The target is a DUF86 domain-containing protein.

Target sequence: MNIERIGRYKDKLNIISERKQDIEEWISGYDSSGFVADKKTRLAVYKAFQELVEASFDIAAMACKDLKIIPKDDYTNVDLLFEKKIINKSLKNALSESNGLRNRLVHRYNGLDDSLAFDSIMGHLTAISGFSEVIEIWLKSNL

Starting minibinder sequence: QERREIIRELFRAKKVIRKMIMDLTFIAILLGDSPEAEELRRIVERLKEEDKRLEEAIQALRQ

Co-folded model of the target and the binder:
């Protein structure tokens, strides 16, 4: 893996880190009812979460390609990383659930419960930090 | 309130630390299996400890 490719991984991981920090700062001190009532913060958090999840799945597709697996759709790529033992089942499930929420936030066609979204986003931020760590370790091992 | 402003400054400090962590982690990756890379990884671990201490300070200020 060359330096330019490693740099692309770093750029995506930086997006995850920055968006996670943004969300944590913006919701600092909120409970779900405060979050629901603050439309400006809520929309900003949803956009940041969308970007964070997109970067995570970009990494998954890049990792599939670097493992010589033809990358597919988002859900399939995460399943492939699990099958190759790059991520465990808990992380696979958390990434899949995060992508489900991201798709609902983008479309909003099934109705979105903002209180449930708040709780879900908080749980997903922790799991996605675990994904970042797994990718960093995997990159170190595959140089 | 002053407490909220202090918390914002602590979040700004955390952003700086996490950027240092990412930069040094990737420099260590590029240096491969070497004493220089190991030293950088030790520095990264200390920065992660300080990031956690800043998080604890933020939580204490919210009470």
């Amino acid at each position: 893996m060359n330096i330019e490719r490693i740099g692309r991984y770093k750029d995506k991981l930086n997006i995850i880190s920055e968006r996670k920090q943004d969300i944590e700062e913006w919701i600092s001190g909120y409970d779900s009812s405060g979050f629901v009532a603050d439309k400006k913060t809520r929309l900003a958090v949803y956009k940041a979460f969308q970007e964070l999840v997109e970067a995570s799945f970009d990494i998954a597709a890049m990792a599939c390609k670097d493992l010589k697996i033809i990358p597919k759709d988002d859900y399939t790529n995460v399943d492939l990383l699990f099958e190759k033992k790059i991520i465990n089942k808990s992380l696979k499930n958390a990434l899949s659930e995060s992508n489900g929420l991201r798709n609902r936030l983008v479309h909003r066609y099934n109705g979105l419960d903002d209180s449930l979204a708040f709780d879900s986003i908080m749980g997903h931020l922790t799991a996605i930090s675990g994904f970042s760590e797994v990718i960093e370790i995997w990159l170190k091992s595959n140089l | 309130q002053e407490r909220r402003e202090i918390i914002r400054e602590l979040f700004r400090a955390k952003k700086v630390i996490r950027k240092m962590i990412m930069d040094l982690t990737f420099i260590a990756i590029l240096l491969g299996d070497s004493p220089e890379a190991e030293e950088l990884r030790r520095i990264v671990e200390r920065l992660k400890e300080e990031d956690k201490r800043l998080e604890e300070a933020i939580q204490a200020l919210r009470q």

All structures here are computed, as is every judgment that a mutation strengthens, weakens or maintains binding; nothing is measured.

Trial 1 changes the binder's M to R at position 22, D to N at position 23 and F to L at position 26, and the calculation strongly disfavors the set. In the starting design, these first-helix residues all meet the target: M22 lies against K10, L13 and N14, D23 forms a salt bridge with K10, and F26 rests among I6, K10, L13 and L139. The mutant cannot be placed reliably on the target, so its contacts are unknown.

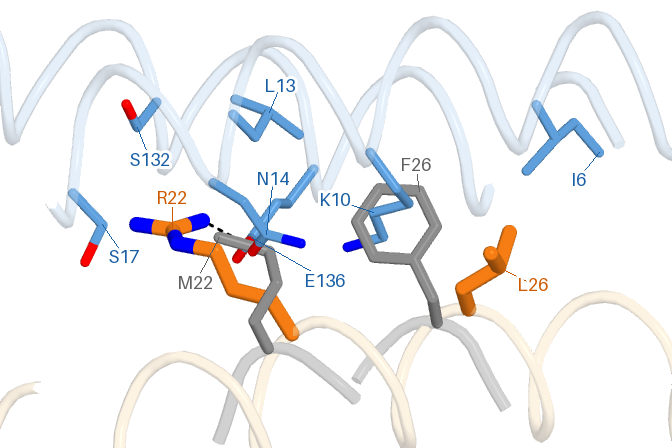
M to R at position 22 and F to L at position 26, with old side chains in gray, new ones in orange and target residues, including I6, K10 and L13, in blue. Only one of the repeated predictions is pictured each time, with dashes for its possible hydrogen bonds; the discussion ignores those that don't recur across predictions.

Trial 2 makes only F to L at position 26, which is also strongly disfavored. Again no dependable binding arrangement emerges, so this mutation alone is enough to undo the predicted interface. Leucine is hydrophobic too, but it probably cannot cover the target's I6, L13 and L139 as the broader ring does.

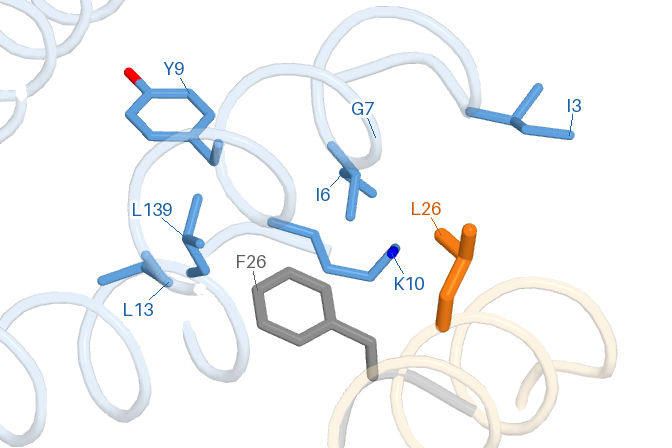
F to L at position 26, with target residues including I6, K10, L13 and L139.

Trial 3, R to N at position 18, is favored by the calculation. The arginine, on the binder's first helix, touches target Q21 but brings its positive charge close to target K20. Asparagine keeps the Q21 contact, adds a hydrogen bond to it and removes the like-charge pairing, and either effect could account for the gain. This becomes the best design so far.

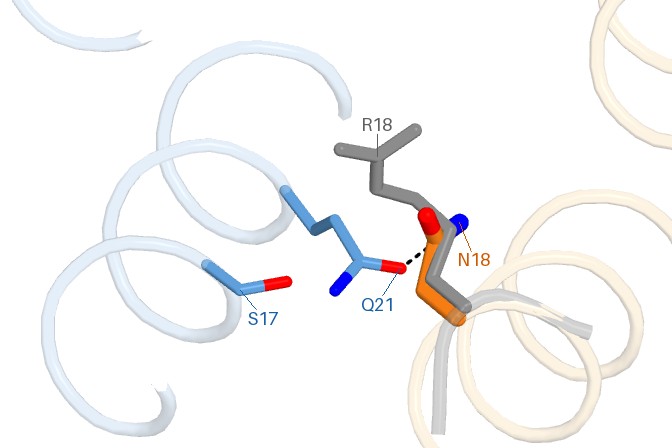
R to N at position 18, beside target S17 and Q21.

Trial 4 combines F to Y at position 11, K to H at position 15 and R to E at position 41. The calculation disfavors it relative to the best design so far. On the binder's second helix, E41 turns a likely repulsion from target K140 into a salt bridge. On the first, however, H15 lacks the lysine's salt bridges to target D22 and E25, and Y11 loses contact with target E24. Binder R62 also leaves target G29. These losses seem to outweigh the new charge pair.

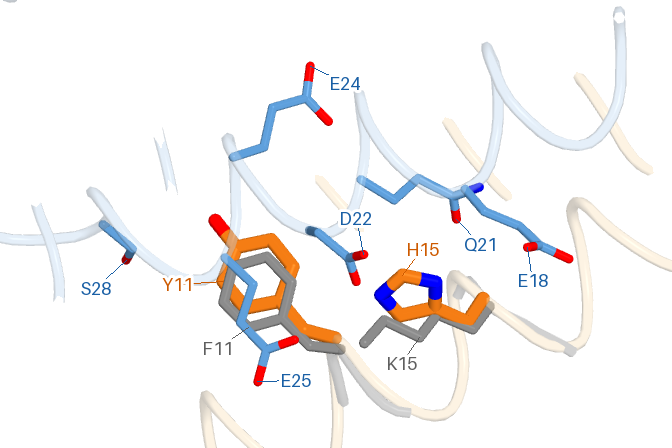
K to H at position 15 and F to Y at position 11, near target Q21, D22, E24, E25 and S28.

In trial 5, E to A at position 39 is disfavored. Neither side chain at this second-helix position has a lasting contact with the target, so the contacts do not explain the result.

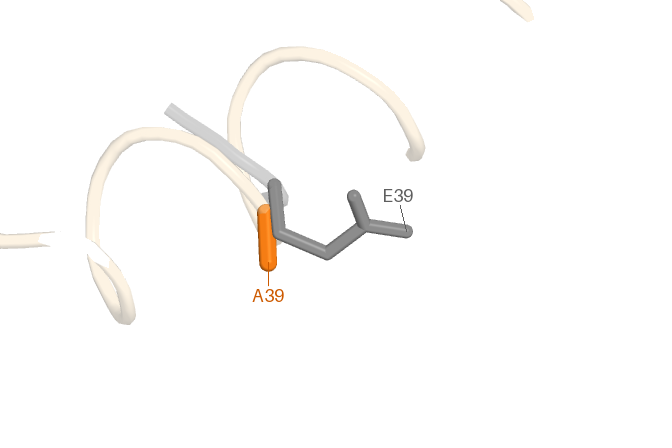
E to A at position 39, with no target residue near enough to be drawn.

Trial 6 brings K to R at position 15, M to L at position 22 and E to A at position 45, a combination the calculation favors. Binder R15 keeps the lysine's salt bridges to target D22 and E25 and the backbone hydrogen bond with Q21. Binder L22 meets target K10, L13 and N14 just as methionine does, while position 45 has no stable target contact either way. Leucine may fit more snugly, or arginine may pair better with the acids, but the unchanged contacts single out no cause. All three mutations join N18 in the best design so far.

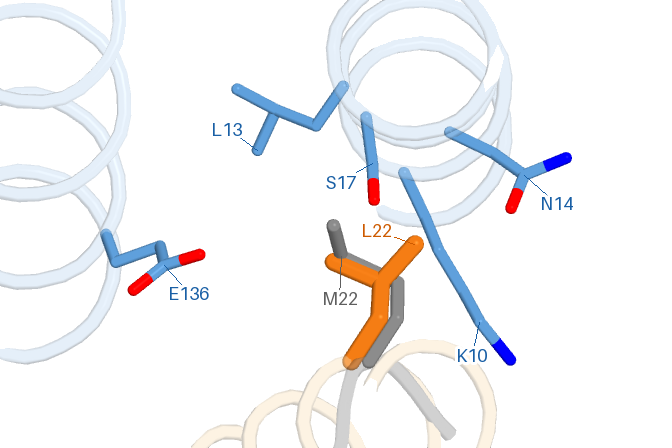
M to L at position 22, with target residues including K10, L13 and N14.

Trial 7 changes L to Q at position 22 and is strongly disfavored by the calculation. Glutamine holds on to target N14 but loses K10 and L13. A helical turn away, binder F26 shifts off target L13 and L139 and onto G7. A nonpolar side chain at position 22, whether methionine or leucine, therefore appears to cover target L13 and help seat the neighboring ring.

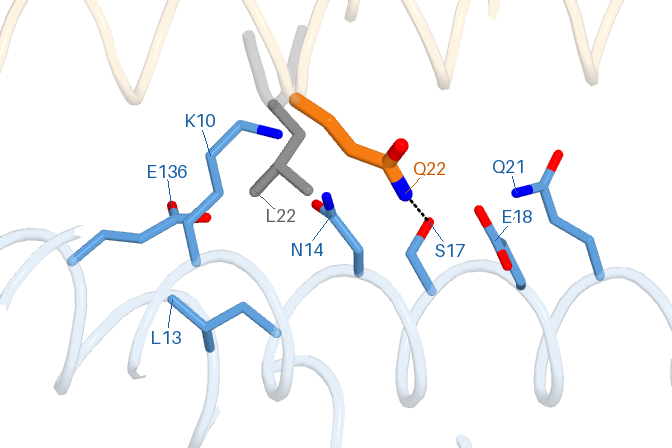
L to Q at position 22, near target K10, L13, N14 and S17.

Trial 8 tests F to L at position 11, and the calculation disfavors it. Leucine still lies against target E24 and E25 but no longer reaches S28. Farther along, binder N18 loses its hold on target Q21 and binder I29 leaves target L139. A new salt bridge from binder R15 to target E18 and a contact from binder F26 to target Y9 do not compensate. The ring at position 11 may help set how the whole helix lies.

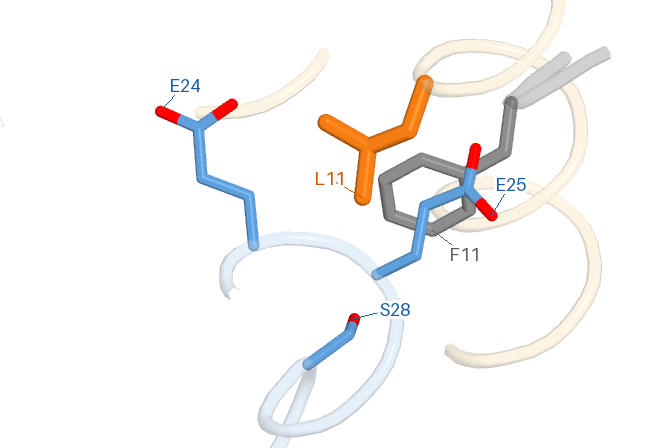
F to L at position 11, beside target E24, E25 and S28.

In trial 9, I to Y at position 58 is strongly disfavored. The isoleucine, on the binder's second helix, only grazes target S28, whereas tyrosine presses against it. Meanwhile binder R62 loses its hydrogen bond to S28 and its contact with target G29, and the hydrogen bond from binder N18 to target Q21 disappears. The bulky ring seems to make its own contact by displacing more useful ones.

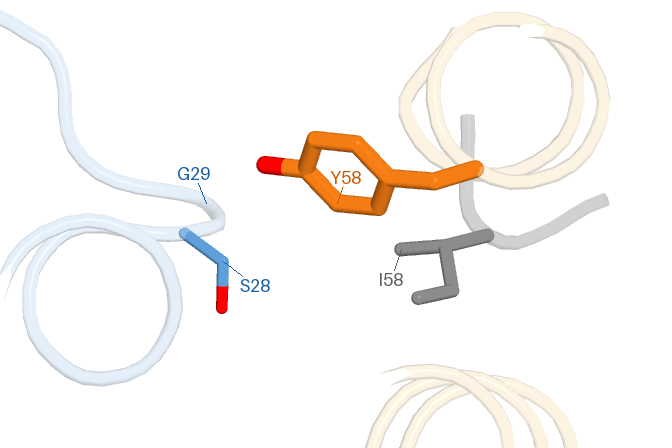
I to Y at position 58, beside target S28 and G29.

Trial 10 introduces F to K at position 11, E to I at position 50 and R to N at position 62. Together they are heavily disfavored. Binder K11 hydrogen bonds to target S28 but gives up the ring's packing across E24, E25 and S28, and forms no salt bridge with either acid. Binder N62 retains none of the arginine's contacts with target S28 and G29, and position 50 stays out of the interface. Binder F26 gains target Y9. Losing the ring at position 11 is a plausible cause, given trial 8, though this trial does not isolate it.

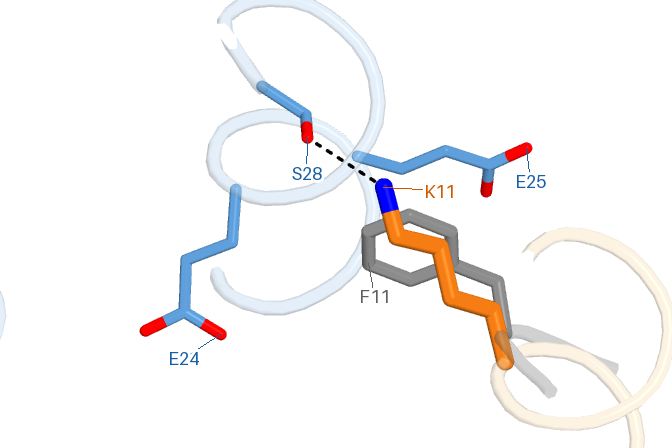
F to K at position 11, with target E24, E25 and S28.

Trial 11 changes M to A at position 20, E to I at position 50 and L to K at position 54, and the calculation is essentially indifferent. None of these positions engages the target consistently before or after, and the only addition is packing between binder R15 and target D22. The mutations are not carried forward.

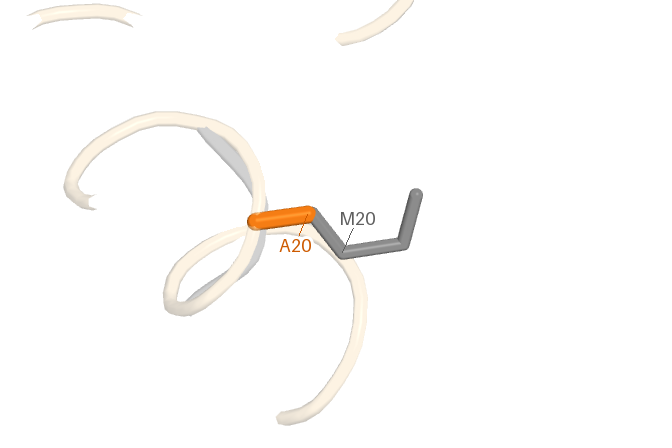
M to A at position 20, where no target residue lies close enough to show.

Trial 12 pairs R to S at position 15 with D to Q at position 23, and is strongly disfavored. Serine loses the salt bridges to target D22 and E25 and scarcely reaches Q21, while binder Q23 offers target K10 a hydrogen bond in place of a salt bridge. Binder N18 and I29 also part from target Q21 and L139, respectively, although binder K19 picks up target E18 and binder F26 picks up target Y9. The likely cost is lost charge pairing, but its division between the two sites is unknown.

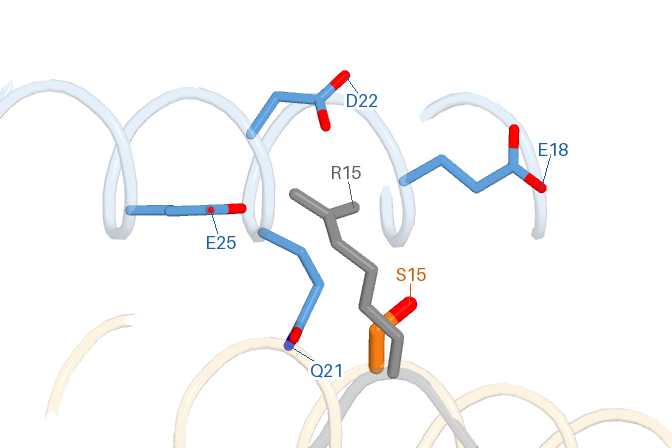
R to S at position 15, near target E18, Q21, D22 and E25.

Trial 13 makes N to Y at position 18 and L to N at position 30, which the calculation disfavors. Tyrosine still touches target Q21 but lacks asparagine's hydrogen bond. Binder L30 rests on target I6, whereas the polar N30 only brushes I3, I6 and L143, and binder I29 now meets I6. Either the missing hydrogen bond or the poorer hydrophobic match could be responsible.

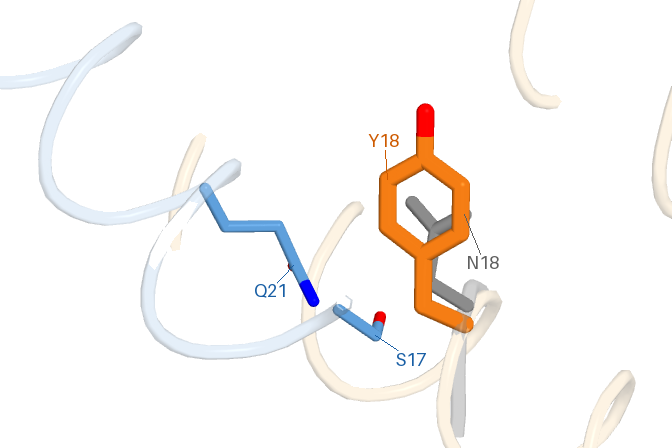
N to Y at position 18, beside target S17 and Q21.

In trial 14, L to N at position 24 and R to N at position 62 are together favored by the calculation. Binder N62 preserves the hydrogen bond to target S28 and the contact with G29, shedding only the arginine's packing against S28. Position 24 has no persistent target contact in either form, and binder R15 adds packing against target D22. The contacts do not reveal which mutation helps. The same N62 fails to engage in trial 10, where F11 is replaced, suggesting that it depends on its surroundings. Both mutations enter the best design so far.

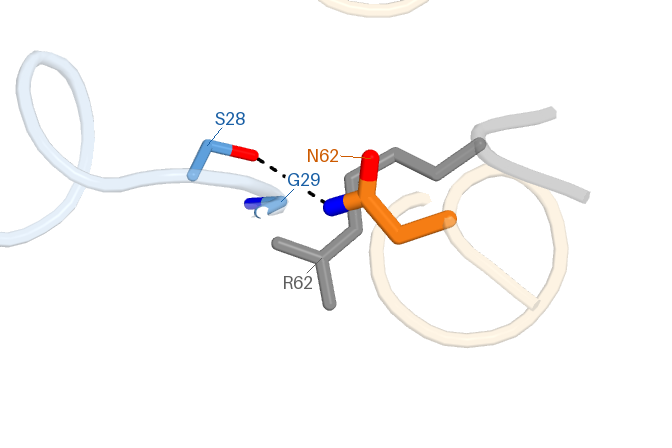
R to N at position 62, beside target S28 and G29.

Trial 15 combines F to H at position 11, K to Q at position 19 and I to Y at position 58. The result is disfavored. New hydrogen bonds link binder Q19 to target N14 and binder Y58 to target S28. Yet H11 keeps only target E25 among the phenylalanine's partners, and binder N62 loses S28 and G29. As in trial 9, tyrosine at position 58 appears to compete with position 62 for the target's loop.

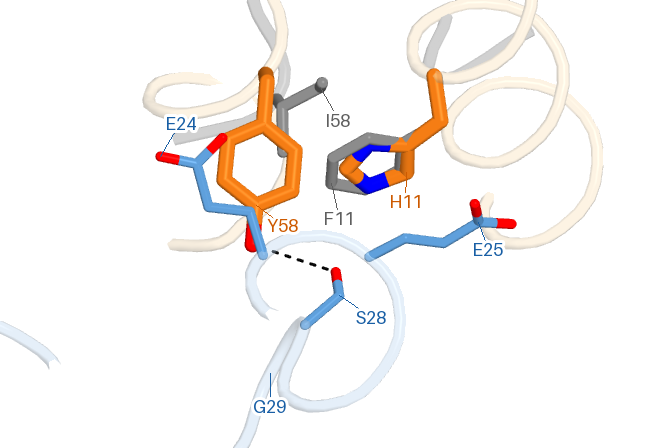
F to H at position 11 and I to Y at position 58, with target E24, E25, S28 and G29.

Trial 16 changes R to S at position 15, I to L at position 29 and R to W at position 41, and the calculation disfavors the set. Binder L29 adds target L139 to the contacts with K140 and L143, and W41 lies against K140 without the arginine's like charge. Serine, however, again forfeits the salt bridges to target D22 and E25. Binder N18 loses its hydrogen bond to target Q21, as in trial 12, and binder N62 leaves target G29. The recurring pattern points to position 15, without proving it.

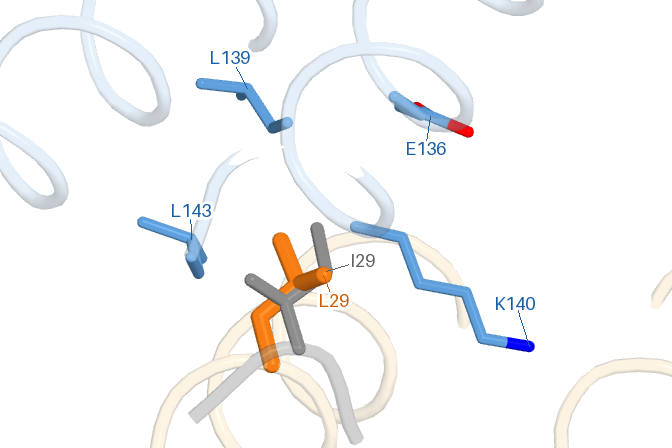
I to L at position 29, near target E136, L139, K140 and L143.

Trial 17 brings N to D at position 18, T to Y at position 25 and F to Y at position 26. It is strongly disfavored by the calculation. Binder D18 keeps the interactions with target Q21, and Y25 adds a hydrogen bond to the backbone of target E136. Binder Y26 sits on target I6, G7 and K10, having left Y9, L13 and L139, while binder I29 gains I6. The added hydroxyl at position 26 may be ill suited to this hydrophobic patch, although the other mutations could contribute.

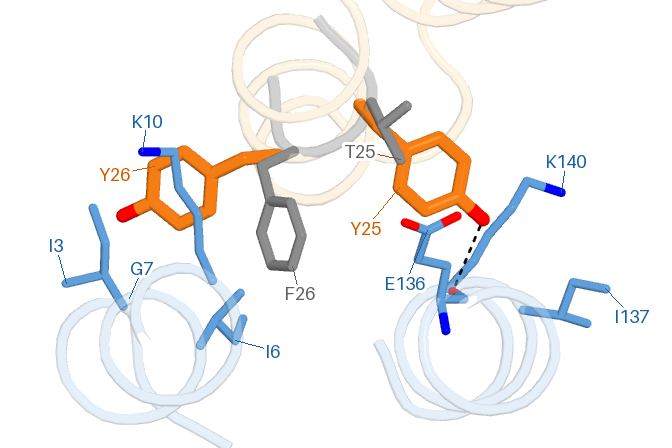
F to Y at position 26 and T to Y at position 25, with target residues including I6, G7, K10 and E136.

The best design overall comes from trial 14, and the calculation strongly favors it over the start, with a confidently predicted interface. It carries K to R at position 15, R to N at position 18, M to L at position 22, L to N at position 24, E to A at position 45 and R to N at position 62.

Final sequence: QERREIIRELFRAKRVINKMILDNTFIAILLGDSPEAEELRRIVARLKEEDKRLEEAIQALNQ

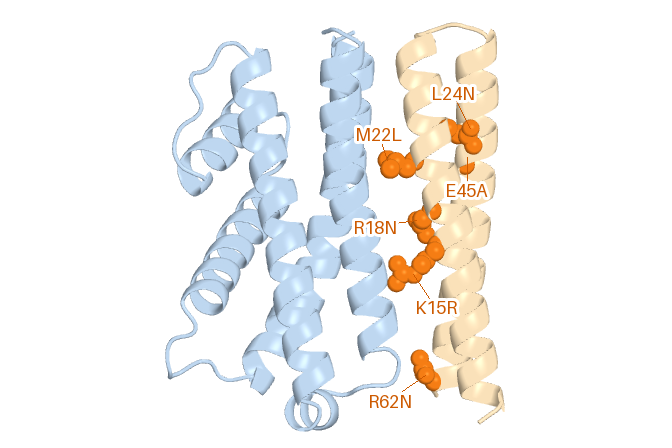
The whole final complex, with the target in pale blue, the binder in pale orange and side chains that differ from the start as orange spheres.

The predictions favor a binder whose first helix covers the target's hydrophobic patch around I6, L13 and L139. The clearest preferences are phenylalanine at position 26 and a nonpolar residue such as leucine at position 22, with binder I29 and L30 extending the packing. Toward the other end of the helix, they favor phenylalanine at position 11, against target E24, E25 and S28, and a small neutral hydrogen bonder, asparagine, at position 18, facing target Q21. Trials with several mutations also suggest a long, positive side chain at position 15 for target D22 and E25, an acid at position 23 for target K10, and a hydrogen bond from position 62 to target S28.

The calculation disfavors leucine at position 11 or 26, glutamine at position 22, tyrosine at position 58 and, for reasons the contacts do not show, alanine at position 39. Every design that removes the charge at position 15 or 23 is disfavored as well. Like charges remain between binder R41 and target K140 and between binder E55 and target E24, and relieving either alone is untested. Across these predictions, a new hydrogen bond or salt bridge does not make up for disturbing the established packing and charge pairs.